Researcher: A tyrosine on a helix of the target, bacterial S-adenosyl-L-methionine hydroxide adenosyltransferase, lies against this nanobody's CDR1 and CDR2 loops.

The target sequence is: MKQNNIITLTTDFGLSDPFVGIMKGVMFGINPSIKFIDISHLIEPQNIMQAYYTLKYSYKYFPSGTIHMAVVDPGVGSERRPILIESKDYFFIGPDNGIFSFIFENEPSANVIELTEKKFFLPSLSQTFHGRDIFASVAGWLSSDVKPYEFGIPINNPVILKTPEPDMGKEKISGEVIHIDRFGNLITNISETQFHSFVSERNGKAKIKIKNLTIPSLCKSYSEANRLKPSSIFNSWGLLEIFIKNGDASKKLKTKKGNRVIIAMSAKQ

The starting binder is: DVQLQESGGGLVQAGGSLRLSCAASGSLLSMEQVGWWRQAPGKEREFVARITLSGTISLADSVKGRFTISIDSAENTLALQMNRLKPEDTAVYYCFAYKRKLYWGQGTQVTVSS

Co-folded model of the target and the binder:
Amino acid sequence: MKQNNIITLTTDFGLSDPFVGIMKGVMFGINPSIKFIDISHLIEPQNIMQAYYTLKYSYKYFPSGTIHMAVVDPGVGSERRPILIESKDYFFIGPDNGIFSFIFENEPSANVIELTEKKFFLPSLSQTFHGRDIFASVAGWLSSDVKPYEFGIPINNPVILKTPEPDMGKEKISGEVIHIDRFGNLITNISETQFHSFVSERNGKAKIKIKNLTIPSLCKSYSEANRLKPSSIFNSWGLLEIFIKNGDASKKLKTKKGNRVIIAMSAKQ
Amino acid sequence: DVQLQESGGGLVQAGGSLRLSCAASGSLLSMEQVGWWRQAPGKEREFVARITLSGTISLADSVKGRFTISIDSAENTLALQMNRLKPEDTAVYYCFAYKRKLYWGQGTQVTVSS
């Protein structure tokens, strides 16, 4: 796999402070041909899990050789390692805190390099801004055809983030809300594949329950939903999503991340 | 695939020296990195030294000035010369090689008595 000049950025720095602009400045100082793509800077502060899902469901849409940088780094200045991951098609640069651990689901042997070679860092390392001092600098050099092995030593024990998985029982699927988008839609950890596998082995009609409510319909498109009524759909992430057409499901159903979502079969029809 | 076999471990008194060797089934000079890790009893494995394809040598701070890493291209062996050994250098020492995959040896025990 060869580098390209695309670097994506996923951070919790927001848009009002200069941190993202400083990181871009450092990278431009090394490689002025970089094309930056901002995936998100509005990750909730310190929310590694949110960044994990954001990257898991977005990184594959980029050309081979893209460098995906993520800086959600509550452990900055601690014992956590700065890392570079080389997968089949992509590079990943950021803290070793599980933020990239979705890669190992499909590529368990992806190469992980701890960033140890200080000549590729900014000369004066802070304890508070490794995004500028380590990650931006290394990303700049990586985009300039410096080989991954120059940045540090290989490791085989990256941090693996424990993500909530649905309980696939005989009588029900028990999952949960893992993300609430800008529109208040409730994204669950129940995949379309898991749902269909469960339903195809059973008689009756599937019922979707959240907060003691039964969601009345499973739609193929948002346009099929009745206005202002709760509905469900399999979203572009391939996950079961609960929404209210022209409304806010999170607010109307008083639902937040972690609330249970139950799939069960109804004997009535 | 690359197979690696360490040798040269043993018991030595503090202040002494040992030379570890690692034989490889494939060319060490074609590897992106070759080097050594160690694991002390009850501790996590830690980096010791490496040489890259470009000839860059890196050593852990704890061994700088005492350990030297080299490749004998004629014998296709990786060496770790360990001088002024301390009890805290007691560990199993693992040879590694990296090119798209990370290959490990079986390890050799080094014990430094006080």

What surrounds that tyrosine?

Modeller: It is Y149, numbering each chain sequentially rather than by an antibody scheme. The target site also includes charged E117, K119 and E150, polar N111, and a strand from G152 to P154. All structures and binding outcomes here are computed, not measured. Each variant is compared with the template, the best design so far.

Researcher: Binder T56, in CDR2, only grazes target K119 and E150. Would T56V hurt the binder's grip?

Modeller: Yes, predicted binding is far weaker. No reliable pose emerges, so contacts cannot explain the loss. Valine swaps a hydroxyl for a methyl, which may suit these charged neighbours poorly.

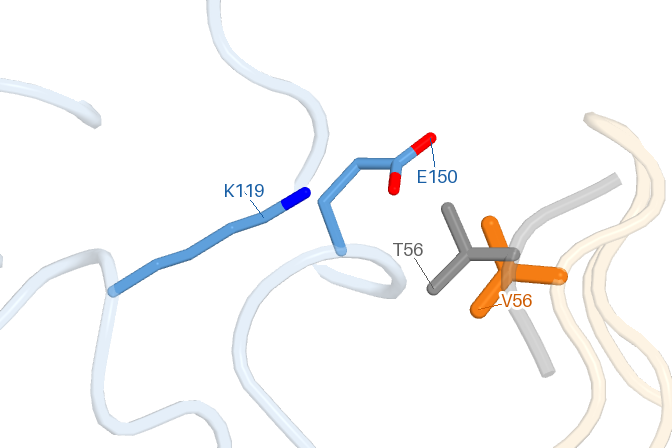
T56V beside target K119 and E150, with the old side chain gray, the new one orange and target residues blue. The close-ups each come from a single predicted structure, whose polar contacts are dashed; a bond that most other predictions lack is treated as absent in the text.

Researcher: In CDR1, Q33 rests against target Y149 and hydrogen-bonds to the backbone of G152. Is Q33Y an upgrade or a downgrade?

Modeller: A large predicted downgrade. The binder cannot be placed with confidence. Perhaps a bulky ring cannot reproduce the backbone bond that glutamine's flexible amide makes.

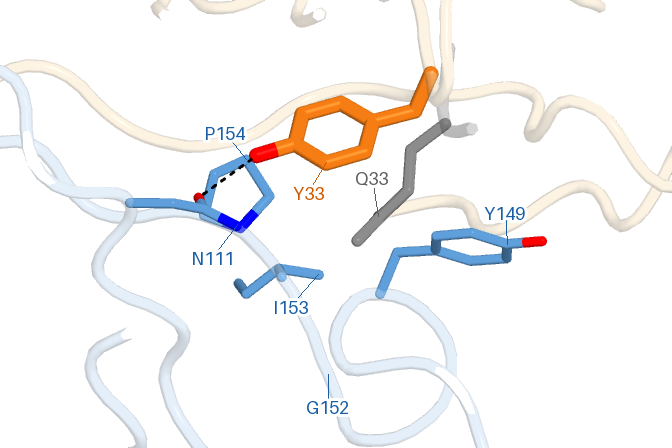
Q33Y with target N111, Y149, G152, I153 and P154.

Researcher: Neighbouring binder E32 also leans on target Y149. What is the predicted binding consequence of E32Y?

Modeller: None. The new tyrosine still meets Y149. Binder R50 and T52 gain contacts with target E150, while binder Q33 loses its packing against Y149, so the changes may offset each other. The template keeps E32.

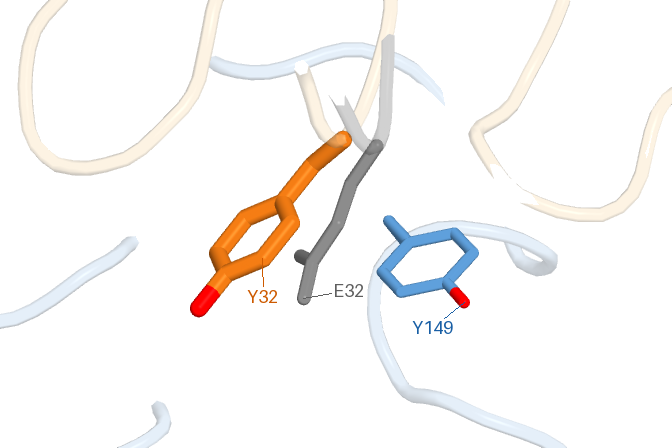
E32Y beside target Y149.

Researcher: In CDR3, L102 sits against target P154. Is the binder improved by L102N?

Modeller: It appears not; predicted binding worsens. Asparagine only brushes P154. A polar amide is probably a poorer partner than leucine for proline's nonpolar ring.

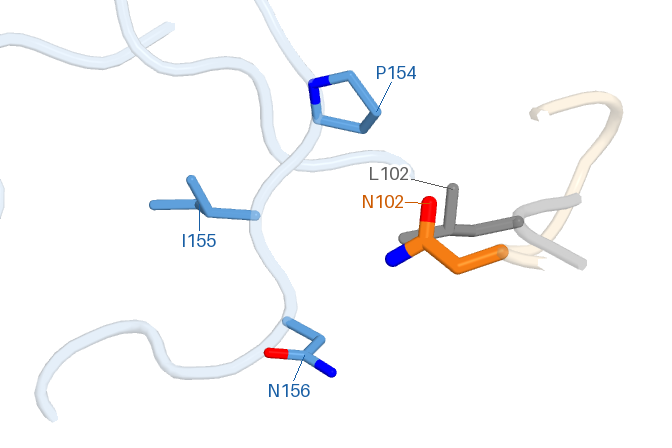
L102N with target P154, I155 and N156.

Researcher: Would L102D, replacing that same leucine against target P154, weaken the grip?

Modeller: Yes, and the predicted loss is large. Aspartate finds no lasting target contact, although binder T56 gains a hydrogen bond to target K119. Nonpolar packing is lost, and a charge is probably costly to shield from water here.

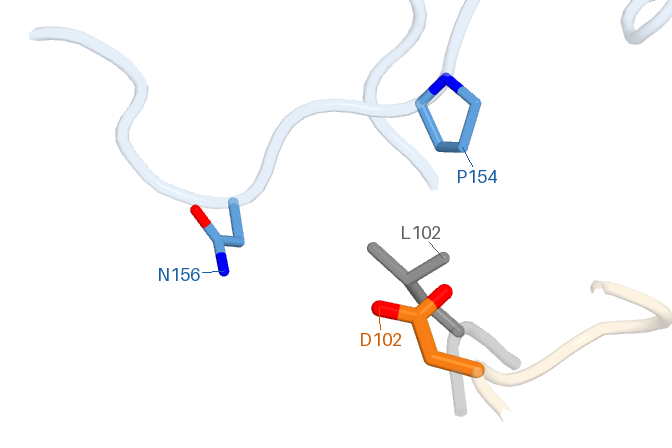
L102D with target P154 and N156.

Researcher: L102F puts an aromatic ring where leucine meets target P154. Upgrade or downgrade?

Modeller: A predicted upgrade, and F102 joins the template. It covers target P154 and reaches I155 and N156, while binder F96 loses its contact with P154. The broader nonpolar surface likely explains the gain.

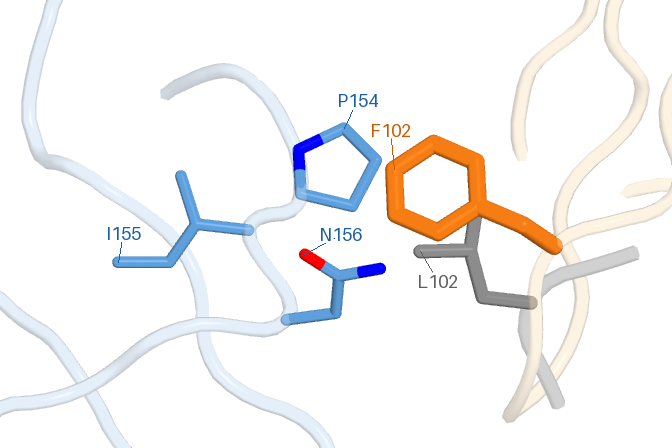
L102F with target P154, I155 and N156.

Researcher: In CDR2, R50 forms a salt bridge with target E117 and hydrogen-bonds to the backbone of Y149 and G152. What verdict describes the effect of R50Q?

Modeller: Decline, in predicted binding. The pose shifts, and glutamine lies against target P154 instead. Binder Q33 trades its bond to target G152 for one to N111, and binder E32 approaches the like-charged target E86. Arginine's charge and reach seem to hold the binder in position.

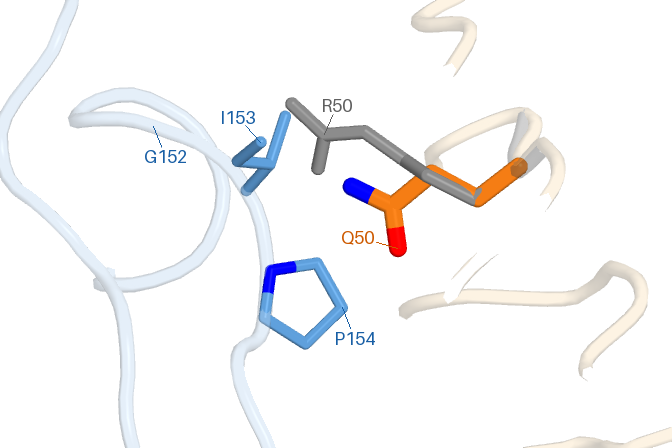
R50Q with target G152, I153 and P154, the old binder laid onto the new pose.

Researcher: Binder F102 spans target P154, I155 and N156. Does F102P improve the design?

Modeller: It appears not; modelled binding weakens. Proline has no stable contact with the target, though binder F96 returns to target P154. It probably lacks the reach to cover this patch, and may also constrain the loop.

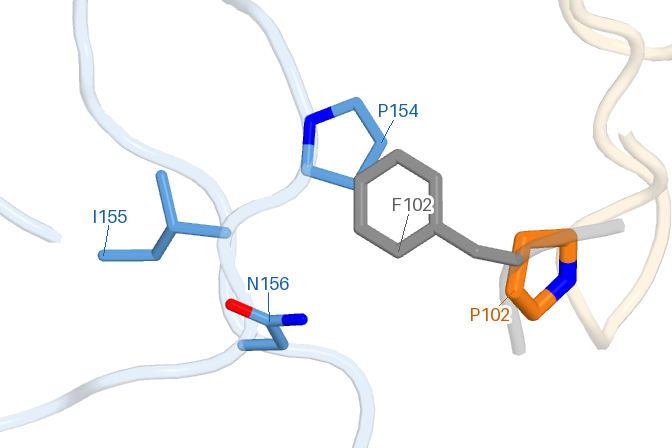
F102P with target P154, I155 and N156.

Researcher: In CDR2, S54 hydrogen-bonds to target E150. Would S54L hurt the binder's hold?

Modeller: No, it is predicted to improve it, and L54 is carried forward. Leucine lies against target Y149 and E150. Covering the ring and glutamate's carbon stem may be worth more than a hydrogen bond for which water competes.

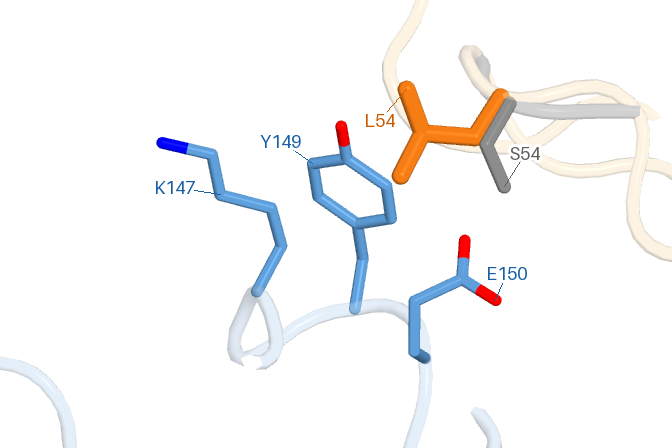
S54L with target K147, Y149 and E150.

Researcher: Binder R50 still links target E117 with the backbone of Y149 and G152. Is R50V an upgrade or a downgrade?

Modeller: A steep downgrade in the predictions, with no trustworthy pose. Valine's side chain can form neither a salt bridge nor hydrogen bonds, which is the likely cause.

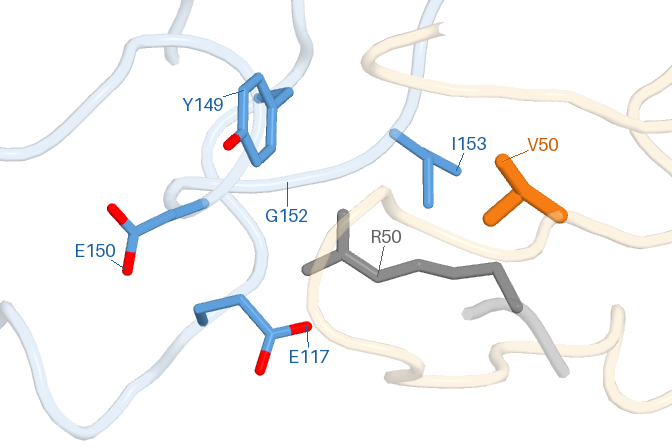
R50V with target E117, Y149, E150, G152 and I153.

Researcher: In CDR3, Y98 hydrogen-bonds to target N111 and presses against both N111 and P154. What does Y98L do to predicted binding?

Modeller: Decline, and a large one. Leucine keeps P154 but loses N111. Binder Q33 also loses its packing against target Y149, as does binder F102 against target N156. Tyrosine's length and hydroxyl probably let it bridge partners that leucine cannot.

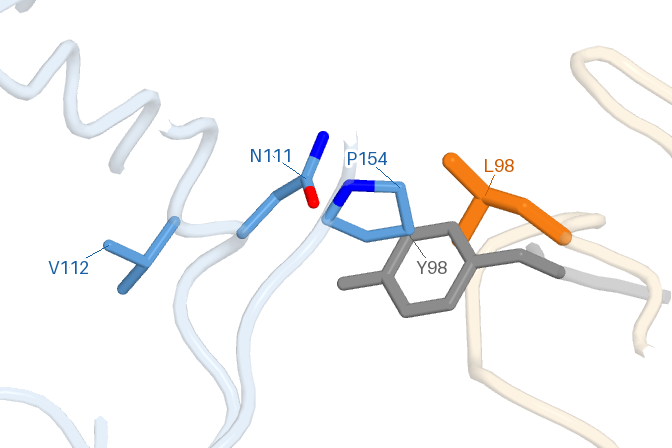
Y98L with target N111, V112 and P154.

Researcher: In CDR2, L53 rests on target Y149. Is the binder improved by L53K?

Modeller: It appears so; predicted binding strengthens, and K53 enters the template. Lysine rests on the same tyrosine, so the contacts do not explain the gain. Its carbon chain may preserve the packing while its charged tip suits the surrounding water.

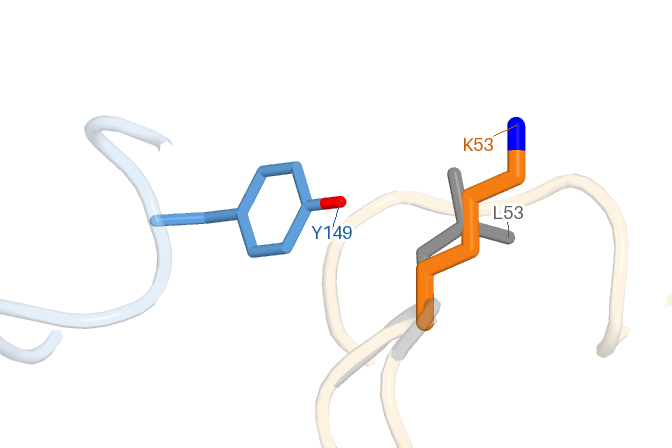
L53K beside target Y149.

Researcher: R50P replaces the binder arginine bonded to target E117, Y149 and G152. Would that loosen the grip?

Modeller: Yes, computed binding falls sharply. The binder takes a different pose, with proline against target P154. As with glutamine and valine, losing arginine's polar network is the likely reason.

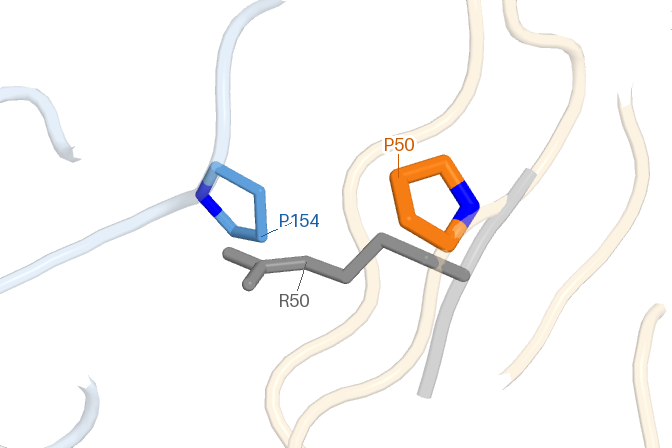
R50P with target P154, the old binder laid onto the new pose.

Researcher: Y98I replaces the binder tyrosine that bridges target N111 and P154. Upgrade or downgrade?

Modeller: A large predicted downgrade. There is no dependable pose to inspect, but isoleucine, like leucine, lacks the ring and hydroxyl that seem to suit N111. Neither replacement tells us which feature matters more.

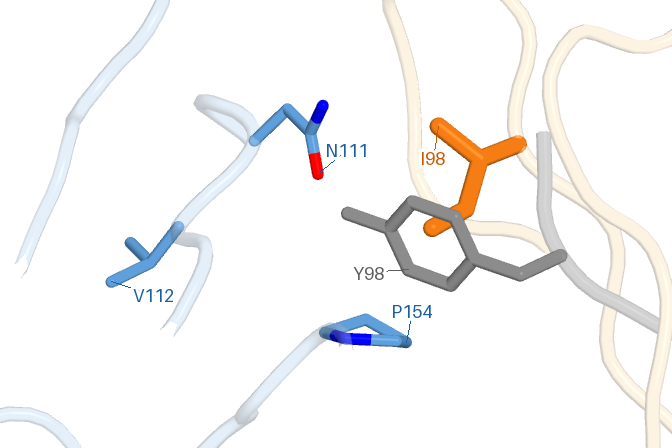
Y98I with target N111, V112 and P154.

Researcher: In the current template, binder T56 hydrogen-bonds to target E150. What is the consequence of T56E?

Modeller: Decline; predicted binding is much weaker. Glutamate forms a salt bridge with target K119 but sits near negative E150. Binder T52 loses its contacts with E150, and binder W37 loses target I153. Repulsion probably outweighs the bridge. Together with T56V, this suggests a place for a small, uncharged, polar side chain.

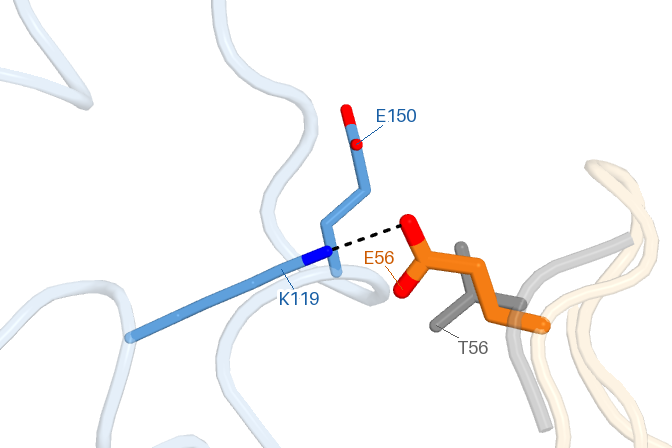
T56E with target K119 and E150.

Researcher: Which design comes out best overall?

Modeller: The one carrying L102F, S54L and L53K. Its predicted binding is far better than the starting binder's, and its interface is modelled with confidence.

Its sequence is: DVQLQESGGGLVQAGGSLRLSCAASGSLLSMEQVGWWRQAPGKEREFVARITKLGTISLADSVKGRFTISIDSAENTLALQMNRLKPEDTAVYYCFAYKRKFYWGQGTQVTVSS

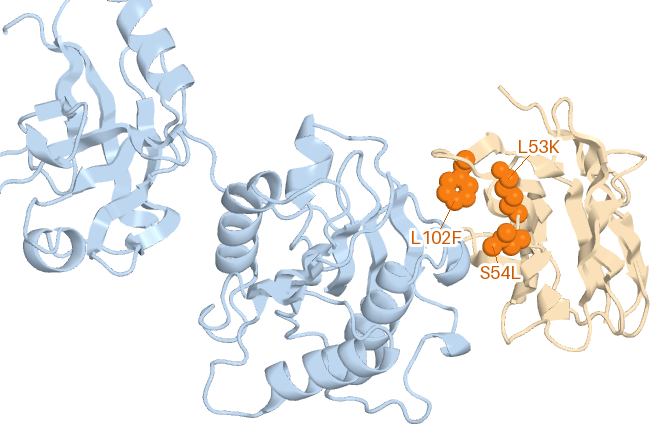
The whole final complex, with the target pale blue, the binder pale orange and side chains that differ from the start as orange spheres.

Researcher: What does this target want from a binder?

Modeller: The predictions favor keeping a set of polar anchors. Binder R50 pairs with target E117 and, like binder Q33, bonds to the target backbone at Y149 and G152. Binder Y98 reaches target N111, and binder T56 bonds to target E150.

Around those anchors, they favor more packing: phenylalanine at binder position 102 over target P154 to N156, and leucine at binder position 54 against target Y149 and E150. Beside Y149, binder position 53 does better with lysine than leucine, while position 32 accepts glutamate or tyrosine. Framework W37 and F47 cover target I153, though no variant tests them.

They disfavor shortening or neutralizing binder R50, an aliphatic residue at 98, a bulky ring at 33, a nonpolar or acidic residue at 56, and a small polar residue, an acid or proline at 102.